# Side-chain changes in a minibinder against Akkermansia amidophosphoribosyltransferase

An arginine projects from a helix of Akkermansia amidophosphoribosyltransferase and, in the starting complex, paired with two glutamates of a 92-residue minibinder. Several more arginines share the site with it. All structures and binding outcomes described here were predicted by computation, and none was measured in an assay.

Target sequence: MPDMLGTVFREWLSWVYPFICELCGRGGLDVCHVCPECRERFLPVEPPCCAVCGEPAEGSFIQSGLCRRCAEAAPSFEEARAAYVNEGALRDLLLAFKYAGAVHLSGTFAGMMADAVRGNPHWFGGKKRLLVPVPMHRRKLVRRGYNQAQELAVLLGRELGWPCAGVLKRLPDRLPQASLAREQRLRHARKIYAADEQRIKRHPVAGRDVLLVDDVFTTGATADACAHLLLRAGAASVCVFTLARTHHAWHG

Starting binder sequence: MEEELREIVSVMFQIGAPGVSSEERDELEEELAELLEDVQDKYELNMMAVQERVLRVAEEIYGESPKFRDNLDEIRRNYWKEFFVVLMKFLN

Backbone model:
Amino acid sequence: MPDMLGTVFREWLSWVYPFICELCGRGGLDVCHVCPECRERFLPVEPPCCAVCGEPAEGSFIQSGLCRRCAEAAPSFEEARAAYVNEGALRDLLLAFKYAGAVHLSGTFAGMMADAVRGNPHWFGGKKRLLVPVPMHRRKLVRRGYNQAQELAVLLGRELGWPCAGVLKRLPDRLPQASLAREQRLRHARKIYAADEQRIKRHPVAGRDVLLVDDVFTTGATADACAHLLLRAGAASVCVFTLARTHHAWHG
Amino acid sequence: MEEELREIVSVMFQIGAPGVSSEERDELEEELAELLEDVQDKYELNMMAVQERVLRVAEEIYGESPKFRDNLDEIRRNYWKEFFVVLMKFLN
Repeated sequence: MPDMLGTVFREWLSWVYPFICELCGRGGLDVCHVCPECRERFLPVEPPCCAVCGEPAEGSFIQSGLCRRCAEAAPSFEEARAAYVNEGALRDLLLAFKYAGAVHLSGTFAGMMADAVRGNPHWFGGKKRLLVPVPMHRRKLVRRGYNQAQELAVLLGRELGWPCAGVLKRLPDRLPQASLAREQRLRHARKIYAADEQRIKRHPVAGRDVLLVDDVFTTGATADACAHLLLRAGAASVCVFTLARTHHAWHG
Repeated sequence: MEEELREIVSVMFQIGAPGVSSEERDELEEELAELLEDVQDKYELNMMAVQERVLRVAEEIYGESPKFRDNLDEIRRNYWKEFFVVLMKFLN
């Protein structure tokens, strides 16, 4: 009986104030944790962008619509897009989502990602795709209780009506990735990811158009490594979609 | 599903047991993560739904333990963060 009182109280609060904006504290939101006014503070990634990696054009492009890096060495994925720039209020929410256990934001973020896909119907070849999340280190999953990319991919799939399968895994990491140069990070990333053979048997990727999902796109090393594995597993194509991207990571 | 969830709870109990070496804990944590990912993938669940089901199985097995029963509110407050770590504290 005493353990029921806490449940009843939380249910009562949700009936009166079901959702509160994480940024400004405004109540009365319907199914969202960011009010429309605060959402306007998020900075969309503005075209034109590199046709492959999605890097915004800020004087670093060569002709043909590619950034220098993609023109010189194409990554394994066909197309990467991010809905927003990882800065300001959105950066703060993503840090809370990643490090402070704000997993309740996952529905709001998935809705924002779905809105971006719907608003850009030519992205990713305009196709329904198999959503595949970037895996998290297994011991970190136990400690944090969830994989951010997995939560986004599952909920994005529900929003779009697209299937989702977690067919990749991350192996134990023996080298700190943050201390490596960009080129070394690309090689290191290919050593730390693998296809999960048992999950691929349940959810074959052969012949499928895949959309790799993560929360933030930085150097592209993770996306490249994961796309490489999916293509080796027989995927027909691999694209990449993230909620946000850094505006500095590819100016290198 | 119930058999898989019971295995998850059993591994969590083993991780939380006194005297487990750091090497044994690391191996059990890897096994736990694999089991959680397999359930999430096979049944197409988000992790909060997995957490809720794990708690229900833990309640079935440990519901009469005062340590577990008296701390259910703390366990539920951590659905958002550190859920498995907090739950493991109260299985032993």

Every change was made in the binder. Each mutant was built on and compared with the baseline, meaning the best design up to that point.

## A49E

A49E was a predicted improvement. Ala49, in binder helix 3, had no steady partner, whereas glutamate formed a salt bridge with target Arg158. The longer, acidic side chain probably helped by reaching a charge that alanine could not use. The change entered the baseline.

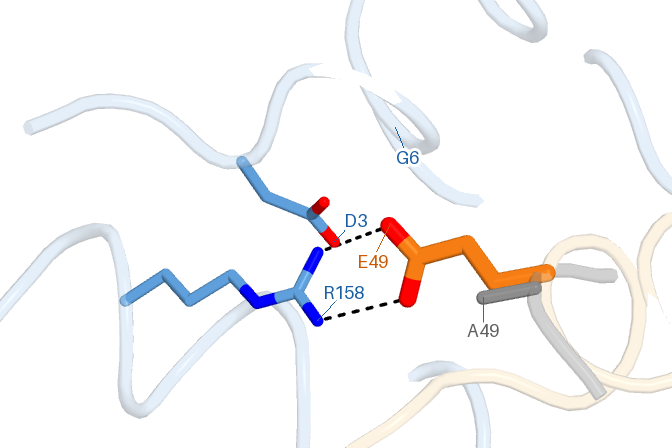
A49E near target Arg158, with the old side chain gray, the new one orange and target residues blue. Only one of the repeated predictions is pictured each time, with dashes for its possible hydrogen bonds; the text follows the consensus of the predictions, so the two can differ.

## M48Q/M88V

The binder with M48Q/M88V was expected to bind about as avidly as the baseline, which was retained. In helix 3, Gln48 brushed target Glu151 where methionine had made no lasting contact. In helix 5, Val88 lost methionine's faint touch on target Val142. Little seemed to be at stake at either position.

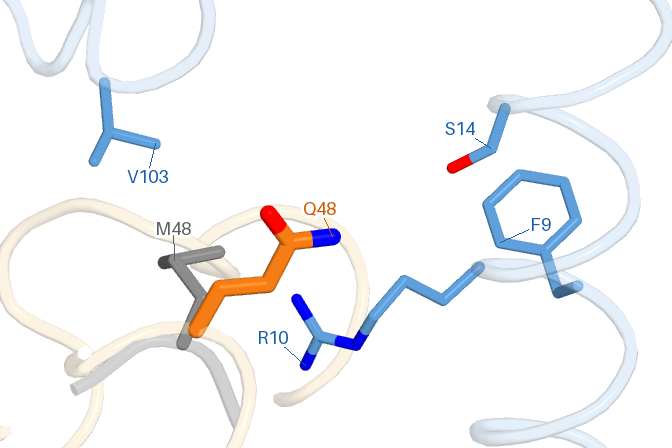
M48Q with target Phe9, Arg10, Ser14 and Val103.

## E37R/D41P

For modelled complex formation, E37R/D41P meant a large loss and was discarded. In helix 2, Glu37 had paired with target Arg138 and Arg199, while Asp41 had engaged target Gly166, Arg202 and His203. The mutant could not be placed reliably. Charge repulsion from arginine and helix disruption by proline were both plausible causes.

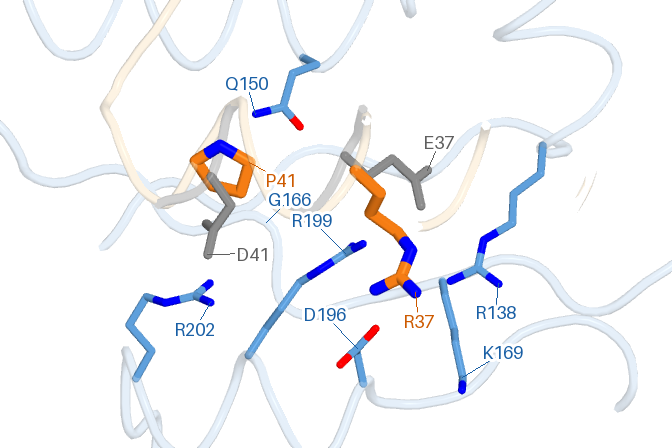
E37R/D41P laid onto the earlier pose, with target Arg138, Gly166, Arg199 and Arg202.

## A33G

Under A33G, predicted affinity moved sharply upward. Ala33, in helix 2, had rested against target Arg138; glycine only grazed that residue and target Leu141 and Val142. Meanwhile, binder Asp26 and Glu29 gained packing against target Arg139. Although glycine usually destabilizes a helix, removing the methyl group may have let this one settle more favorably against the target. The change was carried forward.

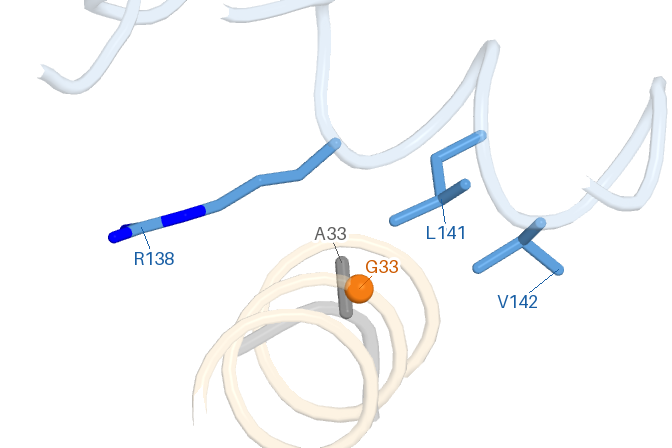
A33G with target Arg138, Leu141 and Val142.

## E44R

E44R left computed binding essentially flat and was not kept. With either side chain, this loop residue hydrogen-bonded to target Arg158 through its own backbone, which may explain why a charge reversal was tolerated.

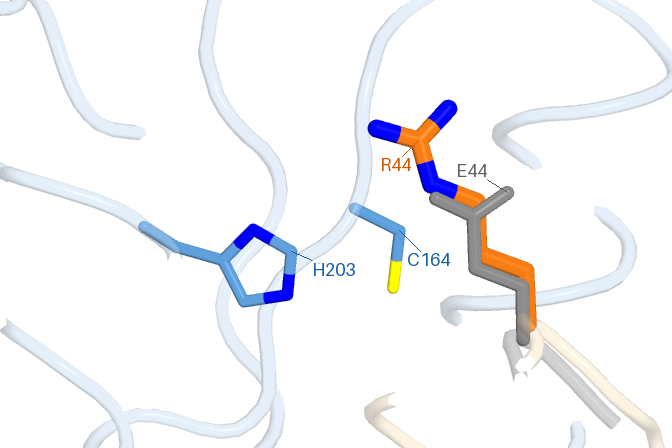
E44R with target Cys164 and His203.

## M47L

M47L was a major predicted setback. Met47, in helix 3, had lain against target Tyr146 and made a backbone hydrogen bond to target Glu151. Leucine preserved both and added contacts with target Leu141 and Gly145, but binder Gln40 lost its hold on target Gln150 and Glu151. The branched side chain may have shifted the neighboring interface, and methionine stayed.

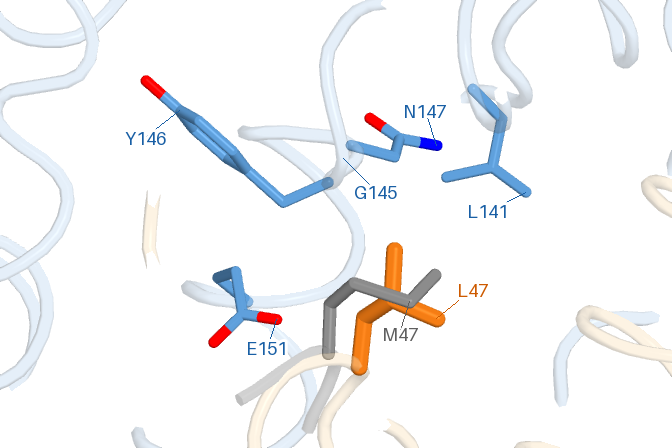
M47L with target Leu141, Gly145, Tyr146 and Glu151.

## D26Q/E29Y

The D26Q/E29Y mutant was expected to bind far less avidly than the baseline and was set aside. In helix 2, Asp26 had formed a salt bridge with target Arg139, and Glu29 another with target Arg143. No dependable arrangement emerged for the mutant. Losing both negative charges was a likely cause, though their separate roles were untested.

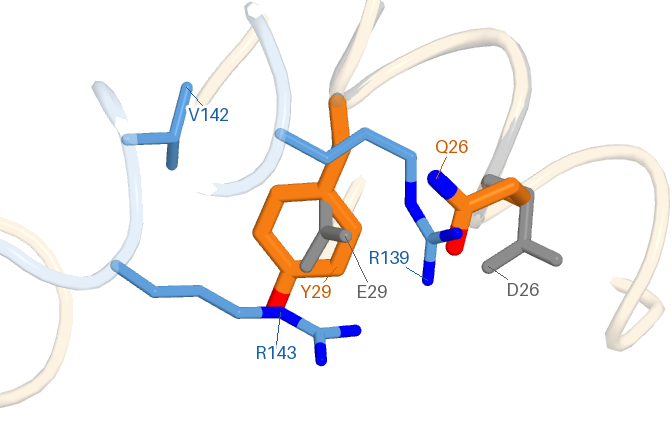
D26Q/E29Y superimposed on the earlier pose, with target Arg139, Val142 and Arg143.

## G33D

The computed consequence of G33D was a severe loss of binding. Gly33 had lightly touched target Arg138, Leu141 and Val142, but with aspartate the binder's position became uncertain. Together with the alanine result, this suggested too little room for a side chain, even an acid near arginine. Glycine remained.

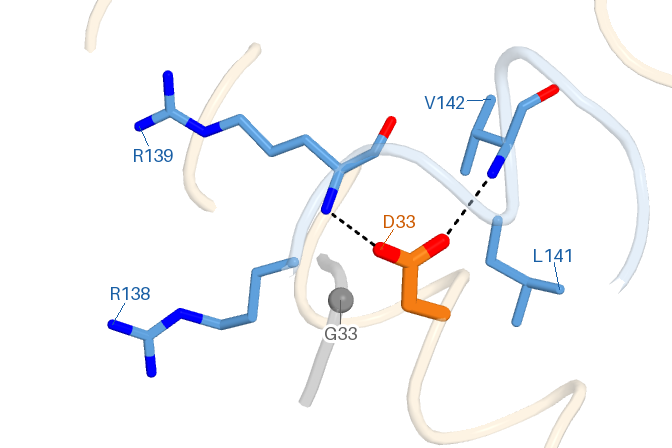
G33D with target Arg138, Arg139, Leu141 and Val142.

## E34W/M88W

Under E34W/M88W, predicted affinity hardly moved, and the baseline stood. In helix 2, Trp34 gave up glutamate's salt bridge to target Arg138 but still lay against it, adding contact with target Gln198 and a backbone hydrogen bond to target Arg199. Trp88 met target Val142 more fully than methionine had. The added packing may have offset the lost charge pair.

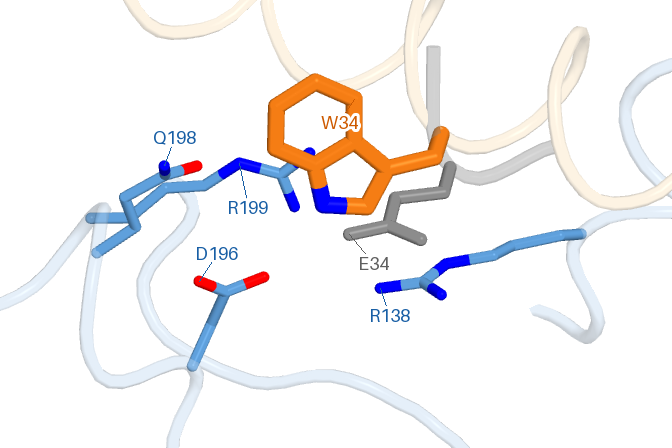
E34W with target Arg138, Asp196, Gln198 and Arg199.

## E34D/E44N

E34D/E44N raised modelled binding, and both changes joined the baseline. Asp34 kept the salt bridge to target Arg138 and gained a salt bridge and backbone hydrogen bond with target Arg199, despite approaching the like charge of target Asp196. Asn44 preserved the loop's backbone bond to target Arg158. The new contacts arose at position 34, but this comparison could not credit either change alone.

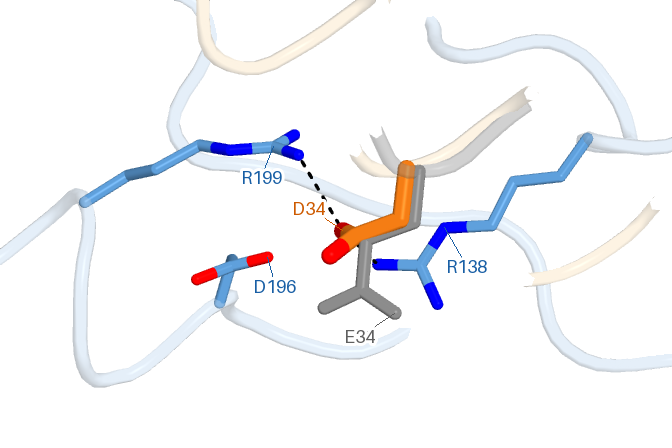
E34D with target Arg138, Asp196 and Arg199.

## L32S/V85E

L32S/V85E amounted to a predicted setback and was dropped. Leu32, in helix 2, had packed against target Val142, which serine scarcely reached. In helix 5, Val85 had skimmed target Val142 and Arg143, and glutamate brushed only the latter. Reduced hydrophobic cover of Val142 may have outweighed new contacts from binder Asp26 to target Arg143 and binder Met47 to target Leu141.

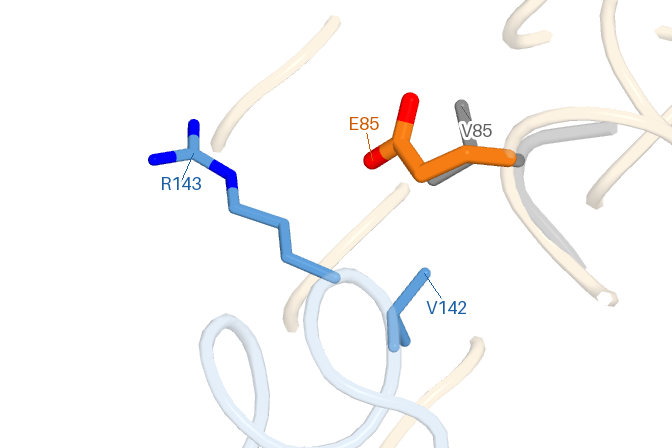
V85E with target Val142 and Arg143.

## D38Y/D41Q

With D38Y/D41Q, the binder was expected to hold the target much less avidly. In helix 2, Asp38 had paired with target Arg199 and Arg202, and Asp41 with Arg202. Tyr38 merely leaned on Arg202, while Gln41 bonded to target Gln150 and Gly166 but no longer to His203. Binder Lys42 and Gln51 also lost contacts. Neutral groups apparently could not replace the salt bridges, and both aspartates stayed.

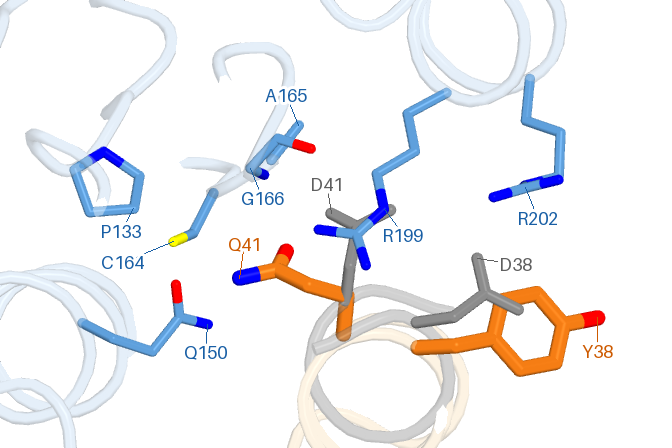
D38Y/D41Q with target Gln150, Gly166, Arg199 and Arg202.

## E30D/L45Y

E30D/L45Y made no appreciable difference to predicted complex formation and was not adopted. In helix 2, Asp30 added a salt bridge to the existing contact with target Arg139, but binder Glu37 lost its bridge to target Arg138, perhaps an even trade. In the loop, Tyr45 only grazed target Val154 and Arg158, as leucine had.

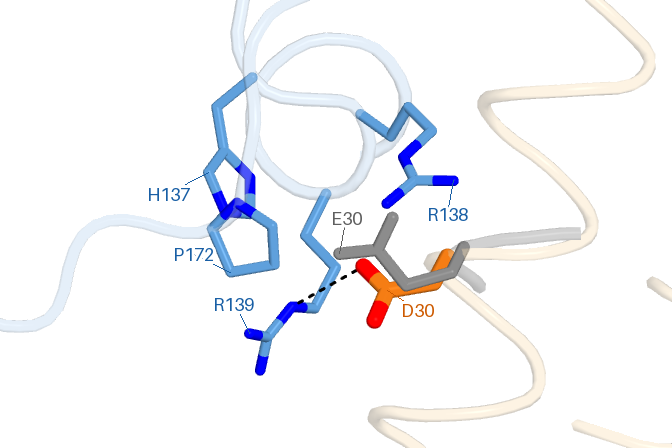
E30D with target His137, Arg138, Arg139 and Pro172.

## D34F

Under D34F, computed affinity stayed about level, so aspartate was retained. Phenylalanine still rested on target Arg138 but gave up the salt bridges and backbone bond, along with the unfavorable charge near target Asp196. Elsewhere, binder Met48 met target Trp12, and binder Glu82 bonded backbone to backbone with target Arg144. The charge at position 34 appeared dispensable.

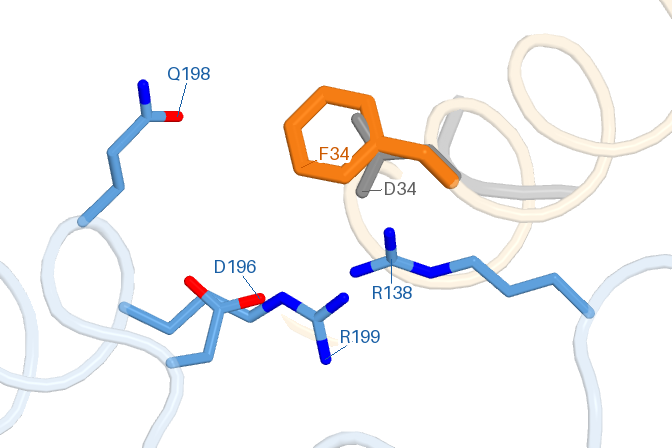
D34F with target Arg138, Asp196, Gln198 and Arg199.

## D41Y

D41Y lowered predicted binding and was rejected. Tyrosine lay against target Gln150, Gly166 and Arg199, replacing aspartate's salt bridge to target Arg202 and its hydrogen bonds to His203 and the Gly166 backbone. Binder Asp34, Glu37 and Asp38 lost polar contacts too. This single change suggested that the small acid supported a wider network along helix 2.

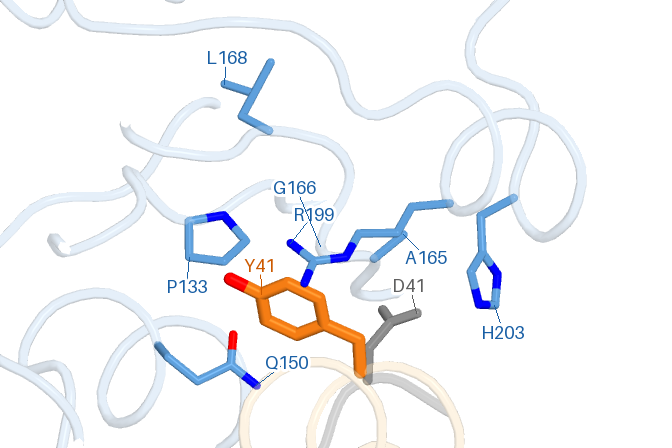
D41Y with target Gln150, Gly166, Arg199 and His203.

## D34E

D34E was a neutral change in the predictions, and Asp34 stayed. Glutamate kept the salt bridge to target Arg138 but lost the links to target Arg199, while binder Glu82 gained a backbone bond to target Arg144. Since reversal cost little, Asn44 may have contributed to the earlier paired gain, although its contacts did not show how.

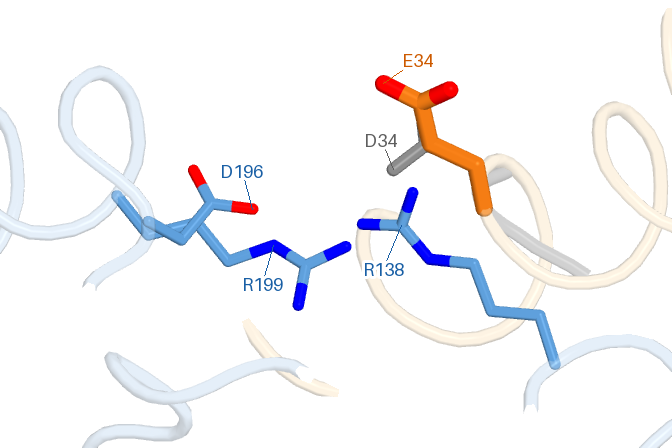
D34E with target Arg138, Asp196 and Arg199.

## W80G

The binder with W80G was expected to bind more avidly than the baseline, and the change was kept. Trp80, in a loop, had rested on target Val103. Glycine only skimmed target Gly101, Val103 and Tyr146, while binder Met48 gained packing against Val103. Removing the bulky ring may have relaxed the loop or made room for helix 3.

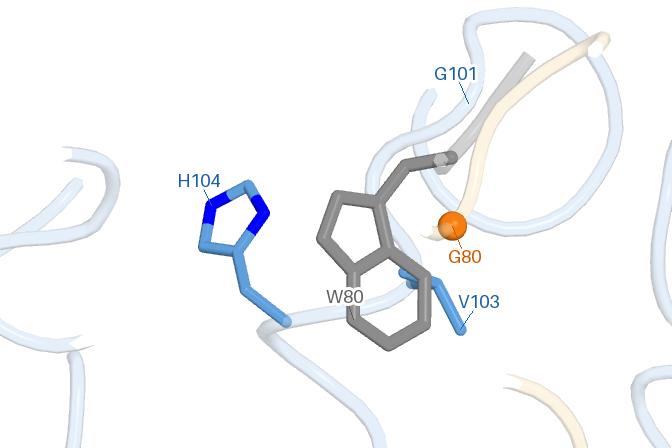
W80G with target Gly101, Val103 and His104.

## A33G/E34D/E44N/A49E/W80G

The best design overall carried these five changes. Its predicted binding was far better than that of the starting binder, and its interface was modelled with confidence.

Final binder sequence: MEEELREIVSVMFQIGAPGVSSEERDELEEELGDLLEDVQDKYNLNMMEVQERVLRVAEEIYGESPKFRDNLDEIRRNYGKEFFVVLMKFLN

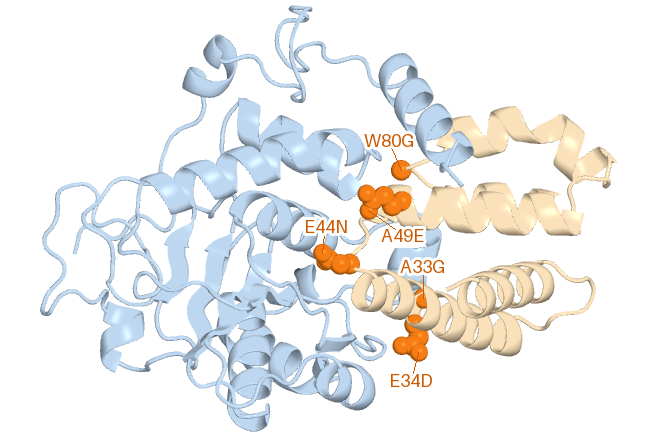
The final complex, with the target pale blue, the binder pale orange and side chains that differ from the start as orange spheres.

The predictions favor an acidic face on binder helix 2. Asp26 and Glu29 meet target Arg139 and Arg143, while Glu37, Asp38 and Asp41 meet target Arg138, Arg199 and Arg202. Of these acids, only Asp41 was tested alone. Another acid at binder position 49 is favored opposite target Arg158.

Fit also matters in the predictions, which favor glycine at binder positions 33 and 80, flexible Met47 against target Tyr146, and probably hydrophobic Leu32 against target Val142. Position 34 accepts acidic or aromatic side chains, and positions 44 and 88 also allow variety.

The predictions argue against neutralizing or reversing the main acids, filling the space at position 33, or replacing Met47 with branched leucine. Extra packing at one position is no sure gain when it costs polar contacts elsewhere.